User: The target is Strictosidine synthase conserved region domain-containing protein, from Brassica.

Target sequence: MFTIGYECSDVLKAVASKDASGKLFKYDPSKRVVTVLLEGLSGSAGCAASSDGSFVLVSQFIKSNIKRYWIKGSKAGTSEDFTNAVSNPDNIKRIGSSGNFWVASVVNTATGPTNPSAVKINSDGRVLQTISVKDKFGDTLVSEVNEFEGRLYVGTLSGPFAGIIDL

Starting minibinder sequence: GVLFFGSFSWKYFIKKLPDTKEEKTGNFIRVIETNIKEFYKKVRDHYKEELKFVKENNIPVSDEYIQSLKDIIKEAEEKIAQ

Predicted structure:
Amino acid sequence: MFTIGYECSDVLKAVASKDASGKLFKYDPSKRVVTVLLEGLSGSAGCAASSDGSFVLVSQFIKSNIKRYWIKGSKAGTSEDFTNAVSNPDNIKRIGSSGNFWVASVVNTATGPTNPSAVKINSDGRVLQTISVKDKFGDTLVSEVNEFEGRLYVGTLSGPFAGIIDL
Amino acid sequence: GVLFFGSFSWKYFIKKLPDTKEEKTGNFIRVIETNIKEFYKKVRDHYKEELKFVKENNIPVSDEYIQSLKDIIKEAEEKIAQ
């Protein structure tokens, strides 16, 4: 995000937050102005703008929720629950102009994360595909999933490796 | 989750990097950084850039968030020193 992102790519991360202290920010680099768009996010971990720029999705890792903040249209400046269908969502990445997104997902349990997965969702918040990476990474946190030219690039928190999946 | 590892791994995948090896199983390729000290130097530098960005743009983040970045940098520095 911080090295590739453009519009709502400047999401900070409430991973260090214990509870509802996460925020969604907008950064205008031409004016060097930061605007707080949302507050009270539960472990905000990632965001992605829609391809037409009409909304931003922001993950709430701790409560397993993704919110949508509207940038354009009659709902501009408002937010809503977008989906609860993705367990402990981390980073969200837009898939080109398709209207779809990849979300890095795990299932948090009392003994640690399980079922690290890449979850593809559409602009209505419905799950289109889930790809488990447990067999390759073990039960660990997956932090990022990105599709580029027919391949899925999967980042982990566990060390100096990553994964590539031919789609 | 820690955004850095995801973003950092993504950059490696766009370019073929000289300090990596690949382990292929079916349609899955695991890319492993072979120069561990250089990897952790990149981790350290990435999070130092984030601290700089937050400071220079007065981003209203929590003290806990700032400390988490510092902790990641400290861990990376320890790995580099080994």
């Amino acid at each position: 995000m911080f090295t590739i992102g453009y519009e709502c790519s400047d999401v900070l991360k409430a991973v260090a937050s214990k509870d509802a202290s996460g925020k969604l920010f907008k950064y205008d680099p031409s004016k060097r102005v930061v605007t707080v768009l949302l507050e009270g996010l539960s472990g905000s971990a990632g965001c992605a703008a829609s391809s037409d720029g009409s909304f931003v999705l922001v993950s709430q890792f701790i409560k397993s929720n993704i919110k949508r903040y509207w940038i354009k249209g009659s709902k501009a400046g408002t937010s809503e629950d977008f989906t609860n269908a993705v367990s402990n969502p981390d980073n969200i990445k837009r898939i080109g102009s398709s209207g779809n997104f990849w979300v890095a997902s795990v299932v948090n349990t009392a003994t640690g994360p399980t079922n690290p997965s890449a979850v593809k969702i559409n602009s209505d918040g419905r799950v289109l595909q889930t790809i488990s990476v447990k067999d390759k990474f073990g039960d660990t946190l997956v932090s990022e999933v990105n599709e580029f030219e027919g391949r899925l690039y999967v980042g982990t928190l566990s060390g100096p490796f990553a994964g590539i999946i031919d789609l | 989750g820690v955004l850095f590892f995801g973003s950092f791994s993504w950059k490696y995948f766009i370019k073929k990097l000289p300090d990596t090896k690949e382990e292929k199983t079916g349609n899955f390729i695991r890319v492993i950084e072979t120069n561990i000290k250089e990897f952790y130097k990149k981790v350290r530098d990435h999070y130092k850039e984030e601290l700089k960005f937050v400071k220079e743009n007065n981003i209203p983040v929590s003290d806990e968030y700032i400390q988490s970045l510092k902790d990641i940098i400290k861990e990376a520095e320890e790995k580099i020193a080994q």

All structures and binding effects here are computed predictions, not experimental measurements.

The first step makes Asn27Asp and Phe28Val in the binder. What happens?

Model: Predicted affinity decreases, so the starting design remains the current lead. The binder's Asn27, in a loop, hydrogen-bonds to the backbone of target Asp166. Its neighbour Phe28, on the second strand, rests against target Lys136, Phe137, Gly163 and Ile165.

The variant cannot be placed reliably on the target, so its contacts are unknown. Valine may be too small to replace the phenyl ring, and the new aspartate may be repelled by target Asp166. Either substitution, or both, could be responsible.

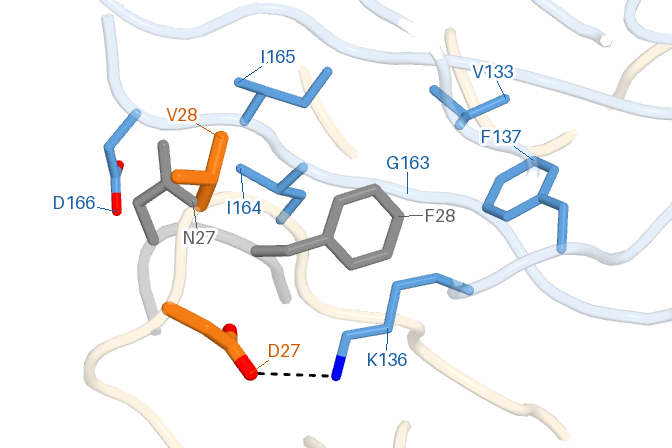
Asn27Asp and Phe28Val near target Lys136, Phe137, Ile165 and Asp166, with old side chains in gray, new ones in orange and target residues in blue. In every panel, a dashed line is a polar contact in that particular model; the discussion ignores those that don't recur across predictions.

User: What about Ile29Thr together with Ile59Phe?

Model: The modelled interface improves, and this variant becomes the current lead. On the binder's second strand, Thr29 keeps isoleucine's backbone hydrogen bond with target Ile164. At loop position 59, isoleucine contacts target Phe25 and Val34, while the larger phenylalanine also reaches Lys13 and Tyr27.

The binder shifts as well. Its Lys24 gains a salt bridge with target Asp166, its Glu64 a hydrogen bond to target Ser17, and its Tyr65 a contact with target Ile4, while its Gly6 loses a backbone hydrogen bond to target Ser143. Neither substitution can take the credit alone.

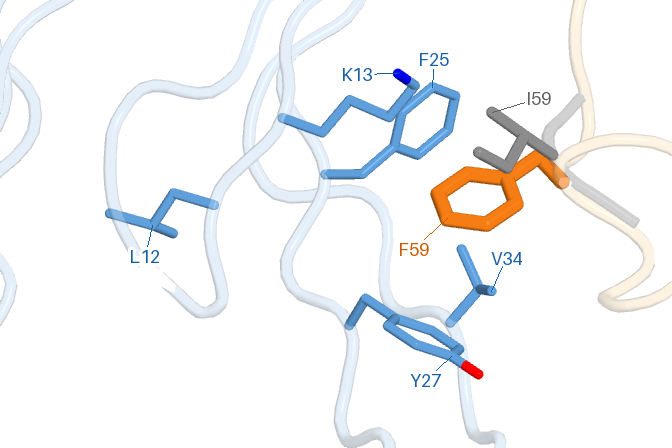
Ile59Phe beside target Lys13, Phe25, Tyr27 and Val34.

User: How does that lead respond to Lys11Leu and Glu33Pro?

Model: Predicted affinity increases, and both substitutions are carried forward. Lys11, in the binder's first helix, has no stable partner, whereas leucine settles against target Glu144, Tyr153, Val154 and Ala162. On the second strand, Glu33 lies against target Pro160 and shares a backbone hydrogen bond with it. Proline, which has no backbone NH to donate, only grazes that residue.

In the shifted pose, binder Trp10 leaves target Asn146, Phe148 and Tyr153 for Gly159 and Pro160, and forms a backbone hydrogen bond with target Thr156. The gain could come from removing a charge beside a largely nonpolar patch, from the proline, or from the accompanying move of the tryptophan.

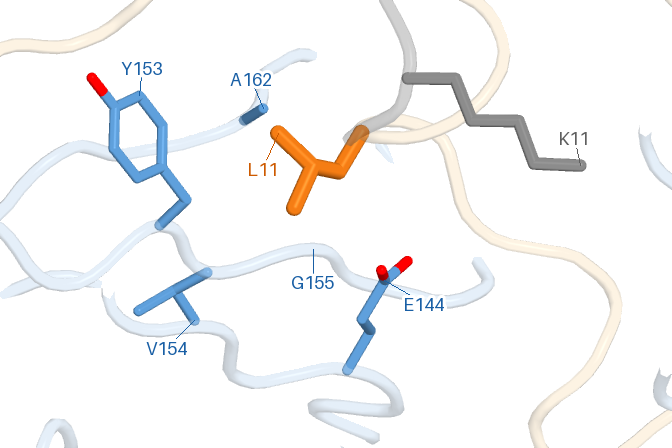
Lys11Leu near target Glu144, Tyr153, Val154 and Ala162, with the old binder laid onto the new pose.

User: What do Phe5Asp and Phe8Asp do?

Model: They leave predicted affinity about the same, and the current lead stays. Both lie in the binder's N-terminal loop. Phe5 contacts target Phe61, while Phe8 contacts target Leu157 and makes a backbone hydrogen bond to target Ser143. Afterwards, Asp5 only brushes target Lys13 and Ala14, and Asp8 target Asn91. The pose shifts, and binder Arg30 gains a hydrogen bond to the backbone of target Lys136. The two rings appear dispensable, although the rearrangement may offset their loss.

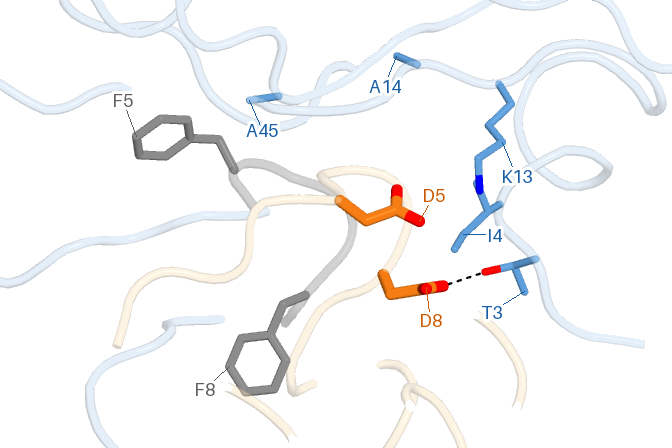
Phe5Asp and Phe8Asp with target Ile4, Lys13, Ala14 and Ala45, the old binder superimposed on the new pose.

User: And Leu11Val?

Model: The modelled interface is about as good as before, so leucine stays. The shorter valine makes only light contact with target Glu144, Val154, Gly155 and Ala162, and no longer reaches Tyr153. This suggests that leucine's closer fit contributes little by itself.

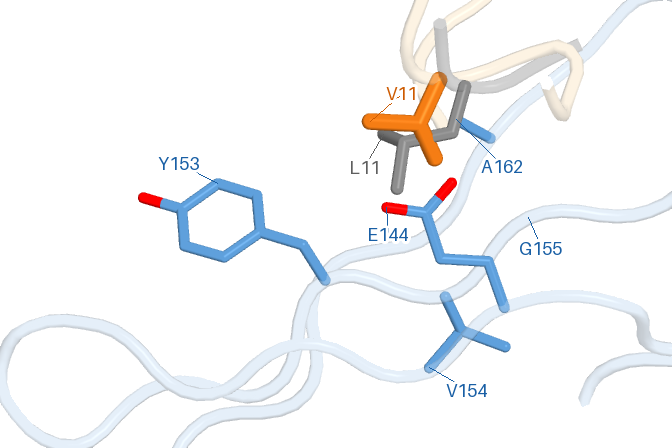
Leu11Val facing target Glu144, Tyr153, Val154, Gly155 and Ala162.

User: The next step pairs Glu50Phe with Leu69Trp. How does it fare?

Model: Predicted affinity holds roughly steady, and neither is kept. Glu50, in the binder's second helix, contacts target Ile4, hydrogen-bonds to the backbone of target Gly5 and forms a salt bridge with target Lys13. Phenylalanine cannot make those polar interactions and finds no lasting contact. In the third helix, Trp69 reaches target Tyr6 and Glu7 where leucine has no regular partner.

As the binder moves, its Tyr65 trades target Val15 for Gly22, its Val61 also loses Val15, and its Phe59 loses target Lys13. Gains and losses may cancel, or these contacts may all matter little.

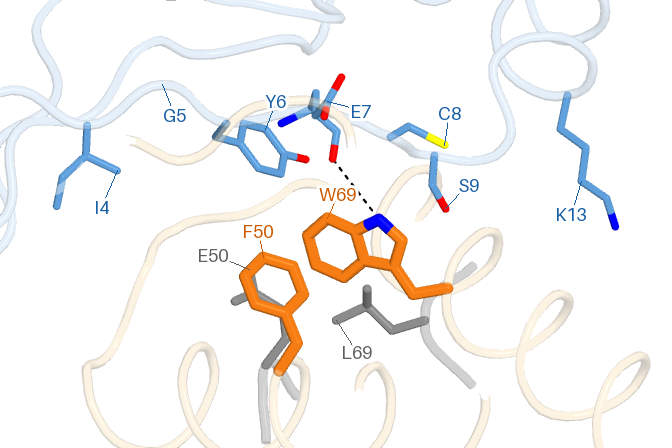
Glu50Phe and Leu69Trp with target Ile4, Gly5, Tyr6, Glu7 and Lys13.

User: What is the effect of Leu11Met?

Model: There is no appreciable change in predicted affinity, and the current lead keeps leucine. Methionine, also hydrophobic but more flexible, retains the contacts with target Tyr153, Val154 and Ala162 and drops the one with Glu144. This position seems to accept nonpolar side chains of different shapes.

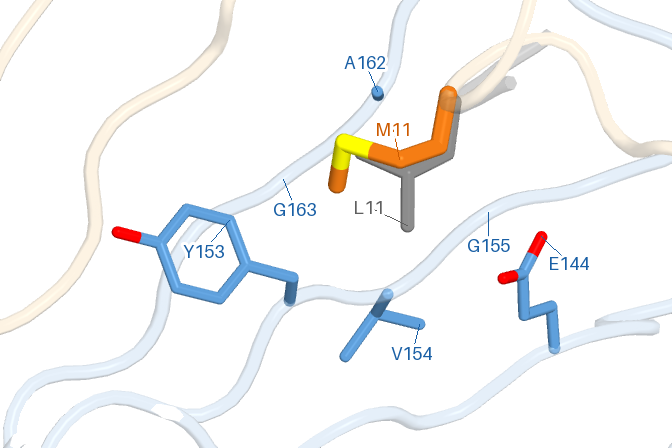
Leu11Met among target Glu144, Tyr153, Val154 and Ala162.

User: What happens with Tyr12Trp and Arg30Leu?

Model: The modelled interface comes out much the same, and neither is adopted. Tyr12, in the binder's first helix, lightly touches target Met1, Phe2 and Glu144, while tryptophan has no consistent contact. On the second strand, Leu30 lies against target Phe161 as arginine does, so that contact apparently needs no charge.

The pose shifts, costing binder Ser9 its hydrogen bond to target Glu144, and binder Trp10 its backbone bond with target Thr156 and its contact with Gly159. The contacts do not explain why these losses are tolerated.

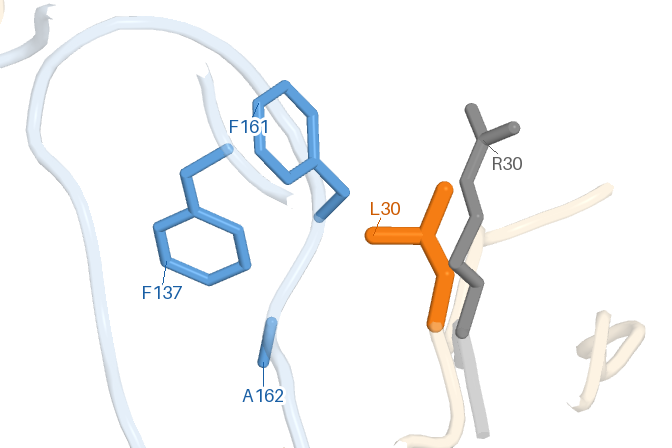
Arg30Leu near target Phe137, Phe161 and Ala162.

User: What about Gly6Asn combined with Leu11Gly?

Model: The modelled interface neither improves nor deteriorates noticeably, so the lead is unchanged. In the binder's N-terminal loop, Gly6 makes backbone hydrogen bonds to target Asp90 and Asn91, while asparagine simply rests against Asn91. Glycine at position 11 leaves only a faint contact with target Ala162.

Unless Asn6 compensates, the leucine side chain is not needed. The earlier gain from Lys11Leu and Glu33Pro may therefore owe more to removing lysine or adding proline than to leucine's packing.

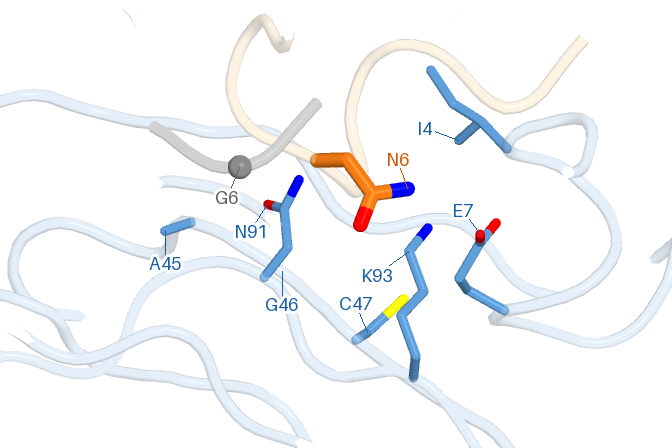
Gly6Asn near target Ala45, Gly46, Asn91 and Lys93.

User: How does Val2Ala compare?

Model: Predicted affinity is essentially level, and valine is retained. Near the binder's N-terminus, Val2 has no persistent contact, and alanine only skims target Lys18. Little seems to be at stake here.

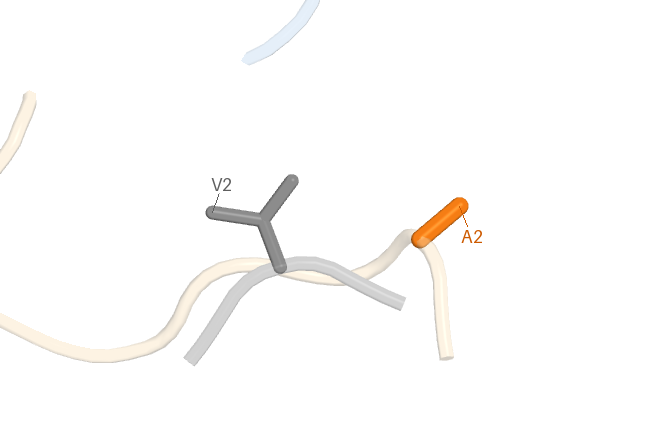
Val2Ala with the old binder overlaid on the new pose, and no target residue close enough to draw.

User: And Thr29Phe?

Model: The modelled interface deteriorates, so threonine stays. Phenylalanine keeps the backbone hydrogen bond with target Ile164 and adds packing against it. However, binder Lys24 loses its salt bridge with target Asp166, and binder Gly6 its backbone bond to target Asn91. The bulky ring may disturb the fit where threonine and isoleucine, smaller and beta-branched, suit the strand.

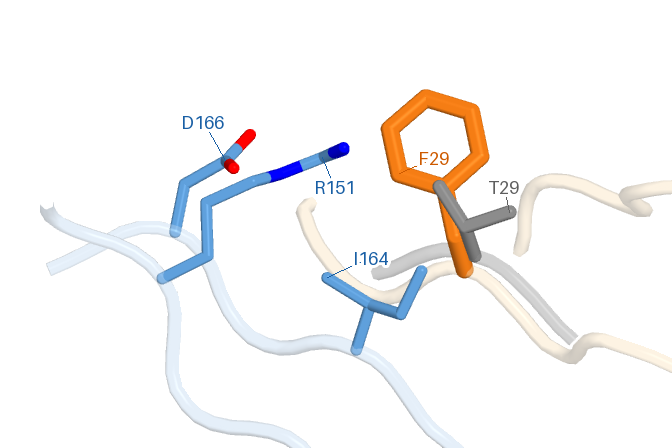
Thr29Phe beside target Arg151, Ile164 and Asp166.

User: What does Lys24His do?

Model: Predicted affinity hardly moves, and the current lead keeps lysine. On the binder's first strand, the shorter, mostly neutral histidine gives up the salt bridge with target Asp166 and finds no replacement. Losing that bridge is therefore unlikely to explain the Thr29Phe result by itself.

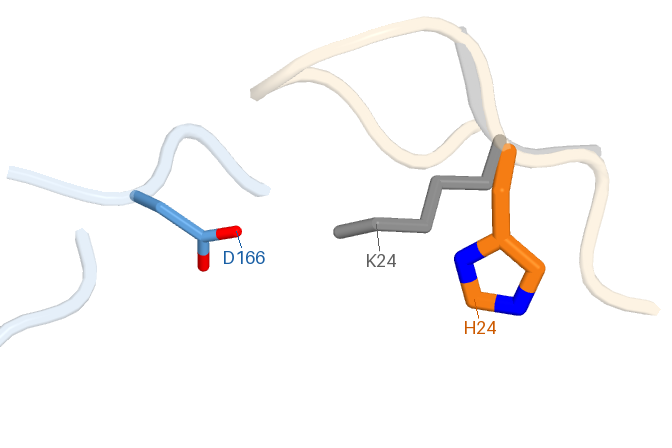
Lys24His with target Asp166.

User: How does Phe59Val fare?

Model: Predicted affinity increases greatly, making this the current lead. Valine keeps the loop's contacts with target Phe25 and Val34 but gives up Lys13 and Tyr27. In the shifted pose, binder Phe53 gains contact with target Val34, and binder Val31 with target Ala162. Binder Asn57 loses its hydrogen bond and packing with target Tyr27, and binder Gly6 its backbone bond to target Asn91.

A compact side chain may let the binder settle better on this hydrophobic patch. Phenylalanine may thus have contributed little to the earlier gain alongside Ile29Thr.

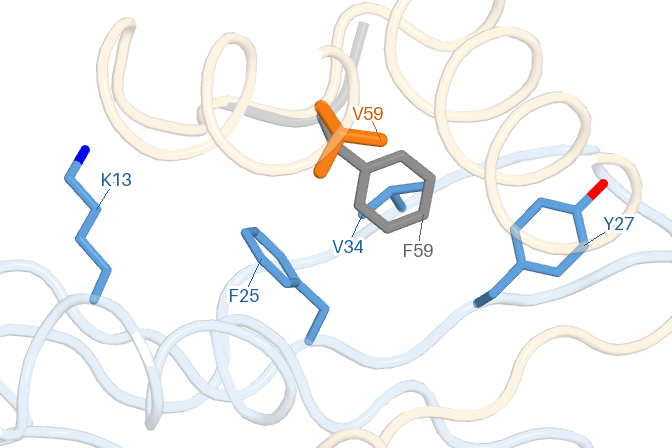
Phe59Val near target Lys13, Phe25, Tyr27 and Val34.

User: What about Leu69Tyr?

Model: The modelled interface is effectively unchanged, and leucine remains. Neither side chain makes lasting contact with the target from the third helix, which probably explains the indifference.

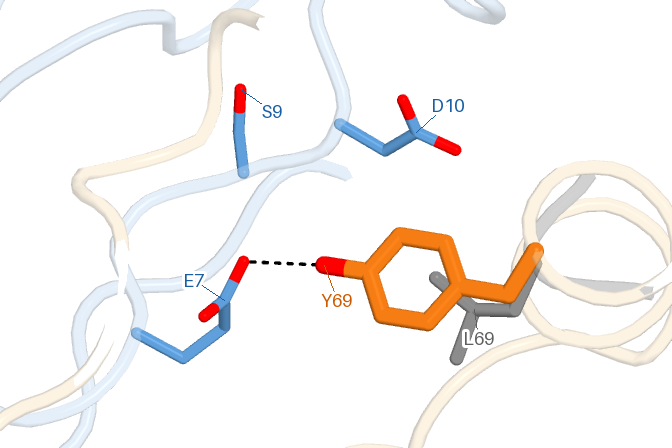
Leu69Tyr with target Glu7, Ser9 and Asp10.

User: And Trp10Ile?

Model: Predicted affinity decreases sharply, so tryptophan stays. In the binder's first helix, Trp10 shares a backbone hydrogen bond with target Thr156, hydrogen-bonds to the backbone of Leu157 and Ser158, and lies against Ser158, Gly159 and Pro160. Isoleucine contacts target Gly159, Pro160 and Phe161 but makes none of those bonds.

The pose shifts, bringing binder Pro33 and Phe39 against target Pro160, while binder Val31 loses its packing with target Ala162. This target loop seems to favor the broad indole, with its hydrogen-bond donor, over a purely aliphatic side chain.

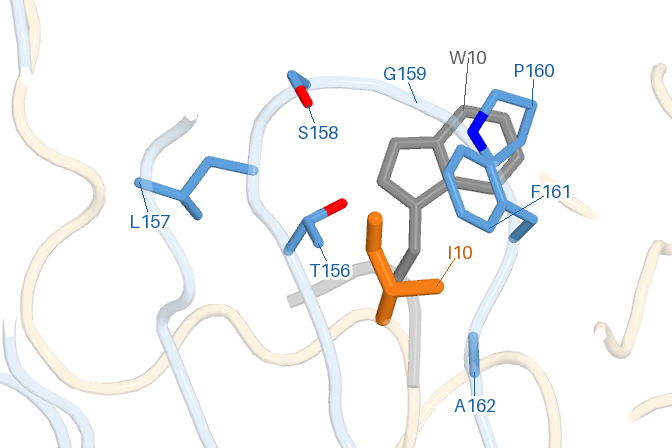
Trp10Ile beside target Thr156, Leu157, Ser158, Gly159, Pro160 and Phe161.

User: Which design is best overall, and what does this target want?

Model: The best carries Lys11Leu, Ile29Thr, Glu33Pro and Ile59Val relative to the start, and its predicted affinity is far higher.

Final sequence: GVLFFGSFSWLYFIKKLPDTKEEKTGNFTRVIPTNIKEFYKKVRDHYKEELKFVKENNVPVSDEYIQSLKDIIKEAEEKIAQ

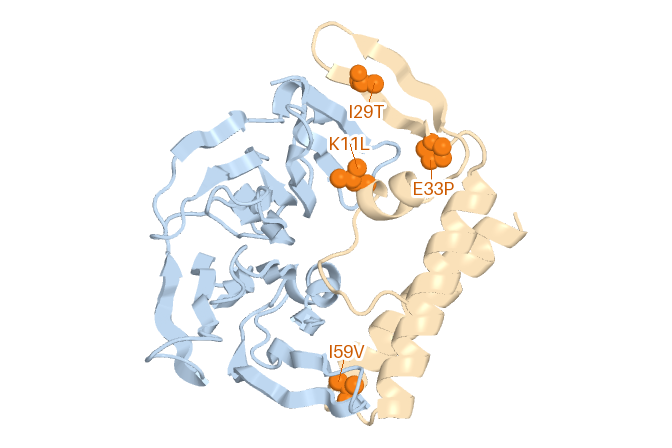
The final complex, with the target in pale blue, the binder in pale orange and side chains that differ from the start as orange spheres.

The predictions favor tryptophan at binder position 10, against target Thr156 to Pro160, and a compact hydrophobic valine at 59, against target Phe25 and Val34. They also favor backbone pairing of binder residues 27, 29 and 31 with target Asp166, Ile164 and Ala162, with a modest side chain such as threonine at 29. Neutral Asn27 and aromatic Phe28 are supported as a pair, as are Leu11 and Pro33, although position 11 accepts other nonpolar residues.

Binder positions 2, 24 and 69 appear tolerant, and extra contacts alone do not ensure a gain. The predictions argue against isoleucine at 10, phenylalanine at 29 or in place of Val59, and aspartate at 27 combined with valine at 28.